# A helical minibinder on a Nocardia NERD domain-containing protein

We start with a minibinder of 76 residues, built around two helices. It rests its first helix against the target, a NERD domain-containing protein from Nocardia.

The target sequence: MVPQRRPHGHPRWTAINDSAFPHERSGLARIRRALPDVDPWKAWSNFSFATAHGVMYEVDLLITAPNGLYMIELKSWRGDIEVHGGTWVQTTDAGAVIEHADPLQLTTHKSSALARLLRAVGEDVYIRALVCLTNDSVRVVVPAPDRRYVVSVEELMNRLARPTHDARIRMTADRVARVGESLESVGIVPATTHLGGDW

The starting design: NDGMSPGERERWTARRTRIFAEIVRNALEAASRGVADAVRDHGLRSPEAQRKIRAATRVLARLKLAIPDRAARMRQ

A model of the two together, with the target as the first chain:
């Protein structure tokens, strides 16, 4: 059973869990406020799924939009982000240097894994991976072609709203309903902060 | 992970097992609802209900390898 949000939520947004992280909650709220209240827009946030081989993934956000189905990894990083040899290097405003594993590569792996599970229960969809940097002050240098998949909140909503003439990609209300049913069929659960992501 | 003590590994494994059990339960509940709805709306012998029964079977097959059970693995 998927918990239903209180009246302050969005009718097209299913929060399967609340994020444990205050900055992620803020970023999610910004996106939720921007989510159109019409078909085919729907969102599911903060859930986990498992592959047939027992690998568990946590998903921040999954959105159906007119031009497709998107899995979005949220990062509230500040400072400067540069990519060196596949490692994402953050220099904080205080000058600390923090190395991160490539979040786009990770999200791409998660999206492929979820798409395989949905196909197994009868829903053949492609899931597009994006990294959303929710802090507007962050400065980002990511080389092409990956840069097009790293977005601010504003860029995210603009990207998802782009029209498409490709019927294979276009989300209809029926496809959105099938996506929701398929997520239930693969047994998604509330995300937990204790999983760590790559069981 | 080389940094995990035996006690930490045991707790980690138990939590993972509980989460997998919840995933299995949720998938089976969804499958049961789907079959029940299709039978109610279209009849047991309908193509709709039979499709849902086959889908429920696929859900179980996809999850069987994730169950930590030596006997289940030996049957593979």
């Amino acid at each position: 059973m998927v918990p239903q949000r209180r009246p302050h939520g969005h009718p097209r947004w299913t929060a399967i869990n609340d994020s444990a992280f205050p900055h992620e909650r803020s970023g999610l709220a910004r996106i939720r406020r921007a989510l159109p209240d019409v078909d085919p827009w729907k969102a599911w946030s903060n859930f986990s799924f498992a592959t047939a081989h027992g690998v568990m993934y946590e998903v921040d956000l999954l959105i159906t939009a007119p031009n497709g189905l998107y899995m979005i990894e949220l990062k509230s990083w500040r400072g400067d982000i540069e990519v060196h040899g596949g490692t994402w290097v953050q220099t904080t405003d205080a000058g600390a240097v923090i190395e991160h594993a490539d979040p786009l590569q990770l999200t791409t792996h998660k999206s492929s894994a979820l798409a395989r599970l949905l196909r197994a229960v009868g829903e053949d969809v492609y899931i597009r991976a994006l990294v959303c940097l929710t802090n507007d002050s962050v400065r980002v240098v990511v080389p092409a072609p990956d840069r097009r998949y790293v977005v601010s909140v504003e860029e995210l909503m603009n990207r998802l709203a782009r029209p498409t003439h490709d019927a294979r990609i276009r989300m209809t209300a029926d496809r959105v309903a099938r996506v929701g049913e398929s997520l239930e069929s693969v047994g998604i659960v509330p995300a937990t902060t204790h999983l760590g992501g790559d069981w | 992970n080389d940094g995990m003590s035996p006690g930490e590994r045991e707790r980690w494994t138990a939590r993972r097992t509980r989460i997998f059990a919840e995933i299995v339960r949720n998938a089976l509940e969804a499958a049961s609802r789907g079959v029940a709805d299709a039978v109610r709306d279209h009849g047991l012998r309908s193509p709709e209900a039979q499709r849902k029964i086959r889908a429920a079977t696929r859900v179980l097959a996809r999850l069987k390898l994730a169950i930590p059970d030596r006997a289940a693995r030996m049957r593979q």

Let's walk along that first helix. Binder W12, R15 and R16 lie by the target's tail, around H194 and W199, and R16 also hydrogen bonds to the backbone of target G54. In the middle, binder I19 and F20 meet target M56, while binder E22 and I23 meet target V189. Further on, binder N26 hydrogen bonds to the backbone of target I188, and binder A30 touches target E184.

Keep in mind that every structure here is a computer prediction, and every outcome is calculated from the modelled interface rather than measured.

## The second helix

Our first step is A55L, and the design ranks far higher than the start. The alanine has no lasting contact with the target, whereas the leucine reaches target V121 and E181, both in helices. A larger nonpolar side chain probably fills the gap against the valine and the carbon stem of the glutamate, giving the second helix a foothold.

The gain comes even though binder E48 and R51 now lie near like charges, target E181 and R178 respectively, and binder R15 loses its hydrogen bond to the backbone of target H194. This design becomes the running best.

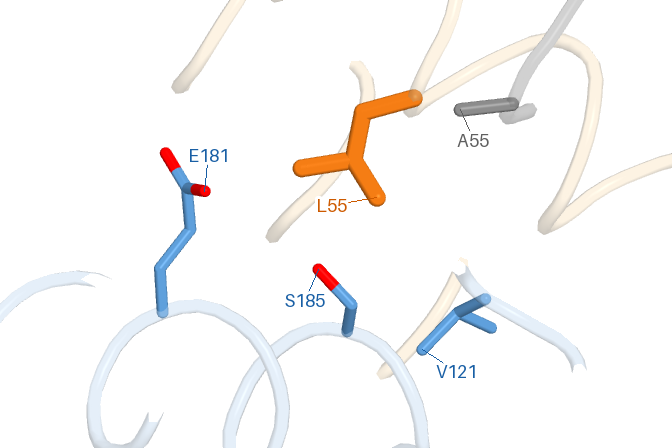
A55L beside target V121, E181 and S185, with the old side chain in gray, the new one in orange and target residues in blue. Throughout, dashed lines are the polar contacts of just the one model drawn; only those that persist from model to model count as bonds in the text.

Further along the helix we try D69N, which leaves the ranking about where it was. Neither aspartate nor asparagine holds a contact with the target in this design, so removing the charge seems to have little to act on. We keep D69.

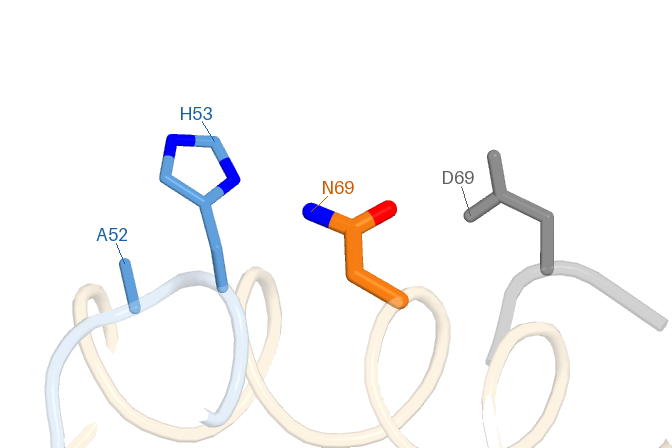
D69N near target A52 and H53, with the old binder laid onto the new pose.

With R62V, the design comes out level with the running best. The arginine lies against target L117, and the valine meets target A52 and A120 instead. On the binder's first helix, R16 and I23 pick up target M56 while F20 loses it, and the hydrogen bond from R16 to target G54 goes. It looks like an even trade, and R62 stays.

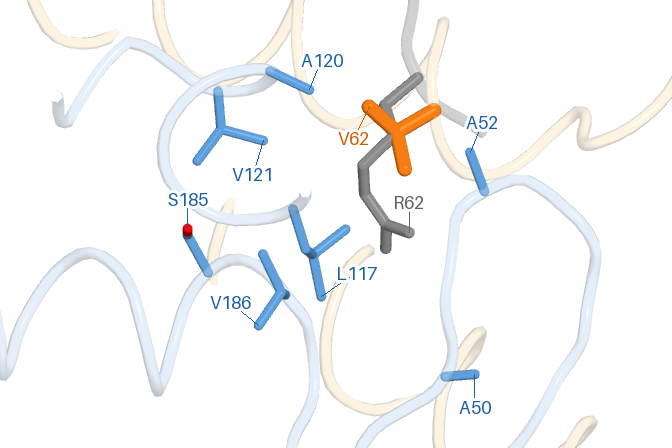
R62V among target residues including A52, L117, A120 and V121.

## Along the first helix

Now take F20S. This variant ranks far lower. The phenylalanine sits against A50 and M56 in the target's strands, and with serine there, the binder can no longer be placed on the target with confidence. We therefore have no new contacts to read, but a small polar side chain would plausibly leave this greasy patch uncovered. We keep the phenylalanine.

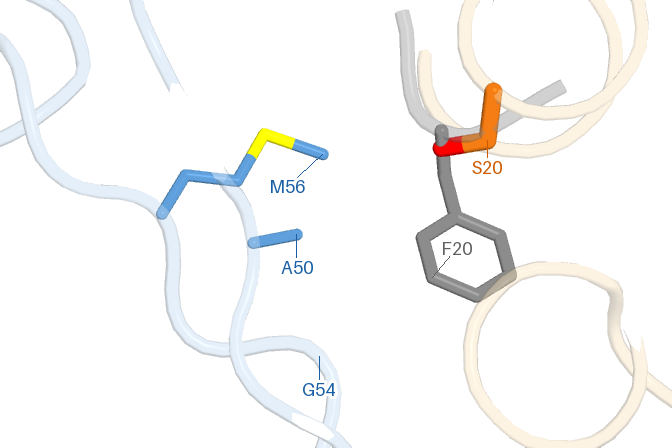
F20S laid onto the earlier design's pose, by target A50, G54 and M56.

The change A31V makes no real difference to the rank. Unlike the alanine, the valine reaches the target, at S185, and other contacts appear too, including binder A27 with target V186 and binder V59 with target V121. Why they bring no gain is unclear, and we leave the change behind.

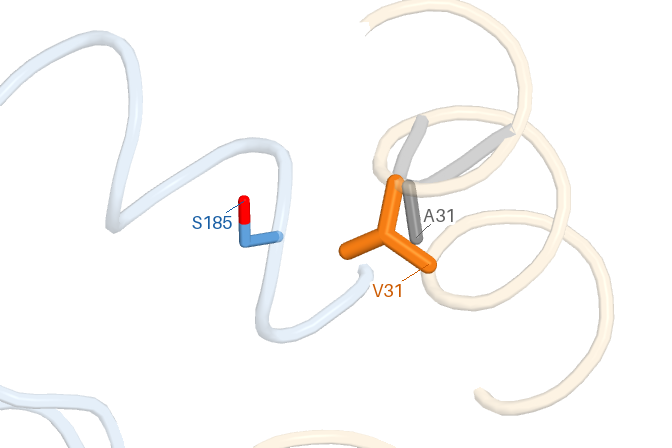
A31V next to target S185.

Back at position 20, F20I ranks about the same as the running best. The isoleucine only grazes target G54 and M56, where the ring rests on A50 and M56, and binder R16 now leans on M56 as well. Put this beside the serine result, and the likely requirement is nonpolar bulk, with the aromatic ring optional. F20 remains.

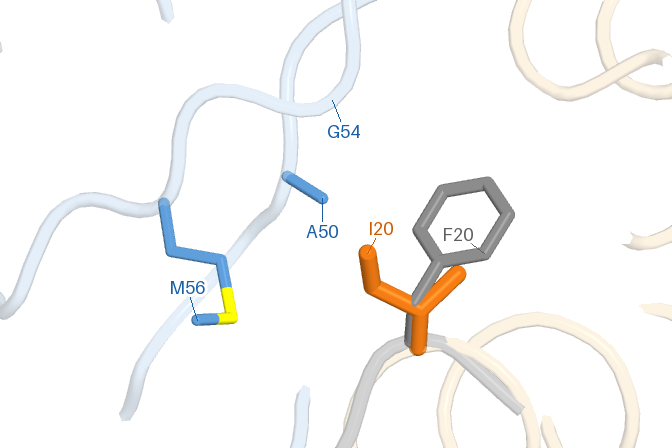
F20I with target A50, G54 and M56.

## Around target G54 and S185

Next we make R70F on the second helix, and the design ranks higher. The arginine has no settled partner, but the phenylalanine lies against target G54. Glycine has no side chain, so it leaves the backbone open to a flat ring, which may be why this works. Binder R16 gives up its hydrogen bond to that glycine and, along with binder I23, gains contact with target M56, while binder L55 adds target S185. We carry F70 forward with L55.

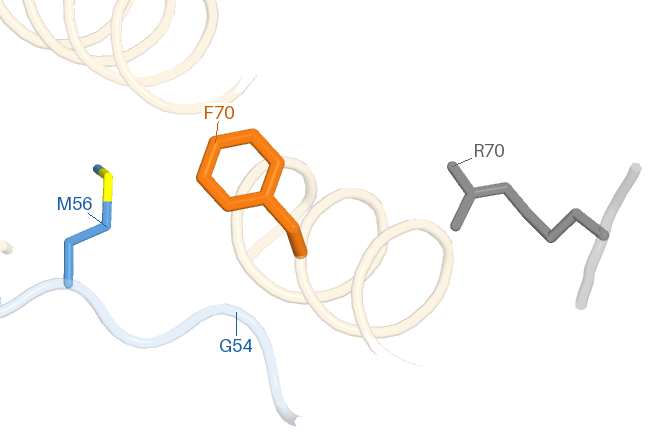
R70F by target G54 and M56, with the old binder laid onto the new pose.

The ranking holds steady for A30S. The alanine touches target E184, and the serine just brushes E184 and S185. Its hydroxyl finds no steady hydrogen bond, so the added polarity appears to buy nothing, and we stay with alanine.

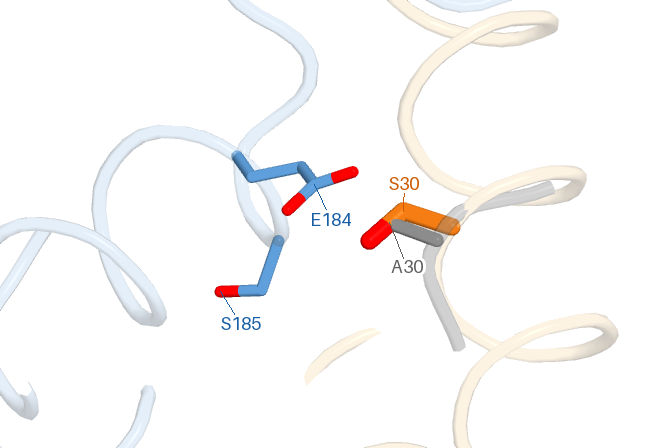
A30S beside target E184 and S185.

What about L55D? It ranks far below the running best. The leucine lies across target V121, E181 and S185, while the aspartate hardly reaches V121. We probably pay twice, by losing a nonpolar contact and by bringing a negative charge toward target E181. The like-charge pairings of binder E48 and R51 disappear, but that does not rescue the variant. L55 stays.

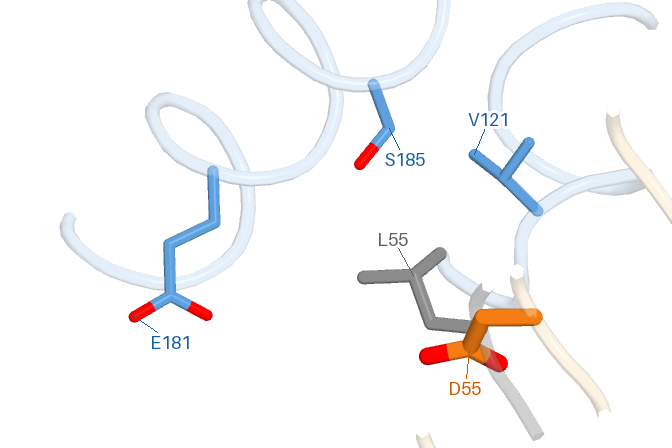
L55D facing target V121, E181 and S185.

## The target's strands, loops and tail

The step to I23K sends the design far down the ranking. The isoleucine nestles between F49, A50 and M56 of the target's strands and G187 and V189 of the nearby loop. With lysine, the prediction finds no reliable arrangement of the complex. The likely trouble is the cost of burying a charge in so nonpolar a pocket, and we keep I23.

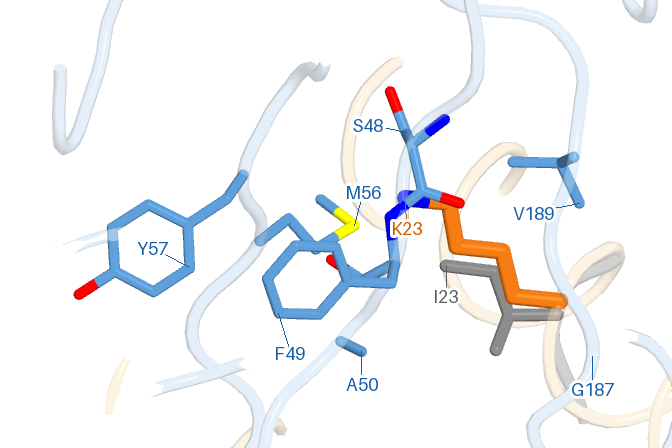
I23K laid onto the earlier design's pose, among target residues including F49, A50, M56, G187 and V189.

W12Y ranks neither higher nor lower to speak of. Although the tryptophan touches target W199 in the starting design, it has no persistent contact in the running best, and the tyrosine only skims target D198. Neither ring seems to contribute much here, so W12 is retained.

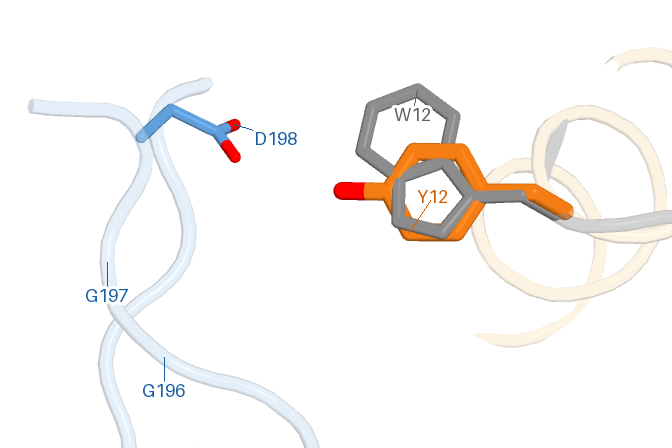
W12Y near target G196, G197 and D198.

We now try D69N on the design that carries F70, and it ranks higher. In this setting the aspartate already touches target H53 and hydrogen bonds to it. The asparagine stays against H53 but hydrogen bonds to the backbone of target A52. Its amide can donate a hydrogen bond, which a charged aspartate cannot, and that may suit this loop better. Binder A27, L65 and R73 also gain contacts, with target V186, A52 and G54 respectively.

Notice that the same change was neutral when position 69 had no steady contact. Only R70F separates the two backgrounds, so it presumably brings its neighbour within reach of the loop. N69 joins the running best.

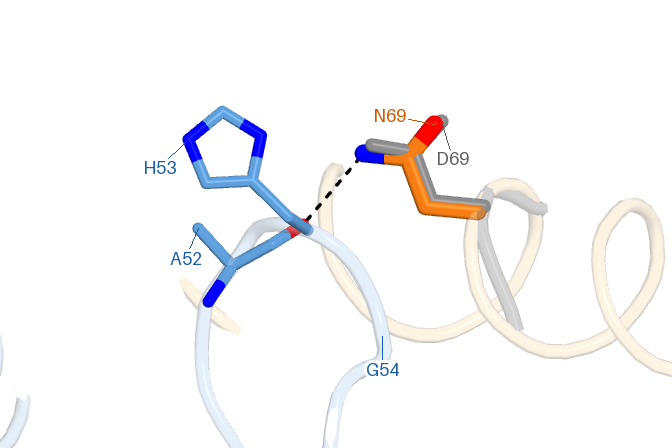
D69N with target A52, H53 and G54.

After R16Q, the rank is essentially unchanged. Both arginine and glutamine rest against target M56, which suggests that the carbon stem supplies the contact and the positive charge is dispensable. We continue with R16.

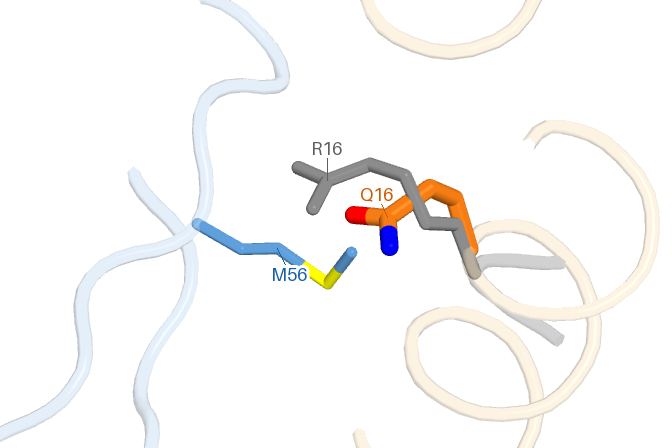
R16Q against target M56.

Then comes N26L, which ranks far lower. The asparagine lies against target G187 and hydrogen bonds to the backbone of target I188. Leucine is similar in size, but its side chain cannot make that bond, and it touches target V189 instead. Binder A27 also loses target V186, and a new backbone hydrogen bond between binder A66 and target A52 does not compensate. This stretch of target backbone appears to want a polar partner, so N26 stays.

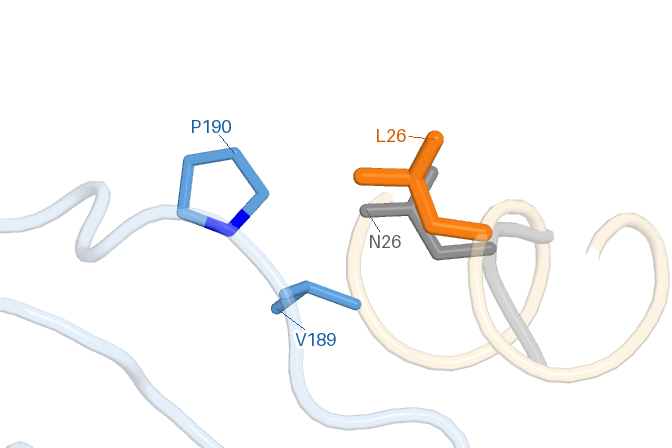
N26L near target V189 and P190, with the old binder laid onto the new pose.

## The rim of the interface and beyond

In a binder loop, S5D ranks on a par with the running best. Neither residue engages the target, so the added charge is probably too distant to matter. We do not carry it forward.

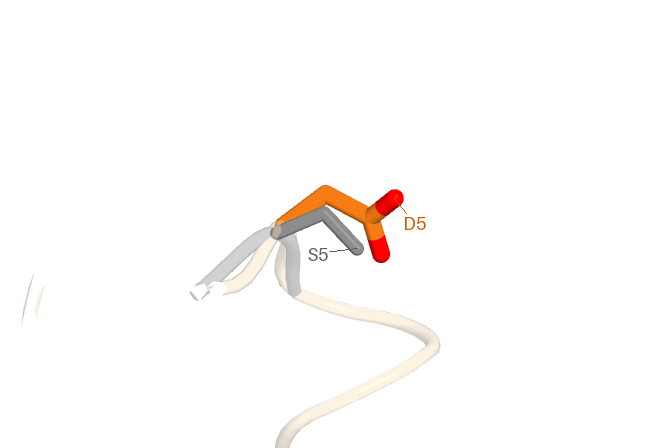
S5D, with no target residue close enough to be drawn.

The change R62K leaves the design at much the same rank. Here the arginine only brushes target L117 and V121, whereas the lysine settles against L117 and hydrogen bonds to the backbone of target A50. The contacts do not tell us why that earns nothing. Arginine, valine and lysine all seem acceptable here, and we keep arginine.

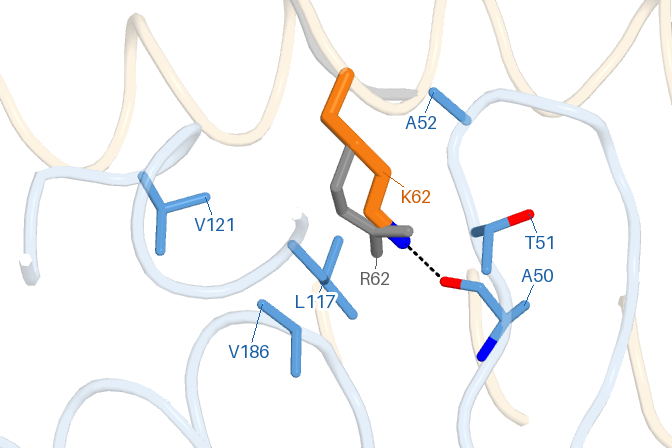
R62K among target residues including A50, L117 and V121.

With R15V, the ranking scarcely moves. The arginine has no stable contact in the running best, and the valine touches target H194. That histidine lies in the target's tail, which may be too mobile to reward a small contact. R15 remains.

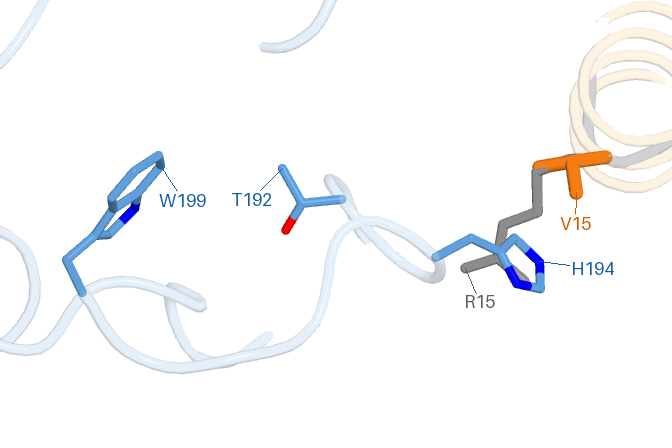
R15V near target T192, H194 and W199.

## The whole interface

The best design overall carries A55L, R70F and D69N. It ranks far higher than the start, and its interface is predicted with confidence, with both helices now on the target.

The final design: NDGMSPGERERWTARRTRIFAEIVRNALEAASRGVADAVRDHGLRSPEAQRKIRLATRVLARLKLAIPNFAARMRQ

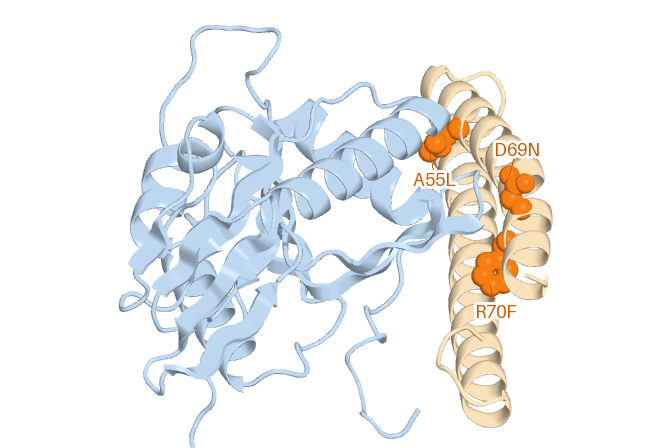
The final complex, with the target in pale blue, the binder in pale orange and the side chains that differ from the start as orange spheres.

So what does this target want? On the binder's first helix, the predictions favor nonpolar bulk over target A50 and M56, with phenylalanine or isoleucine at 20 and isoleucine at 23, and an asparagine at 26 to hydrogen bond with the backbone of target I188. On the second helix, they favor leucine at 55 against target V121, E181 and S185, phenylalanine at 70 over target G54 and, with that ring in place, asparagine at 69 beside target A52 and H53.

Binder positions 5, 12, 15, 16, 30, 31 and 62 tolerate the changes tried, with little effect on predicted binding. What the predictions tell us to avoid is a small polar residue at 20, a charge in the nonpolar sites at 23 or 55, and a purely nonpolar side chain in place of the hydrogen-bonding amide at 26.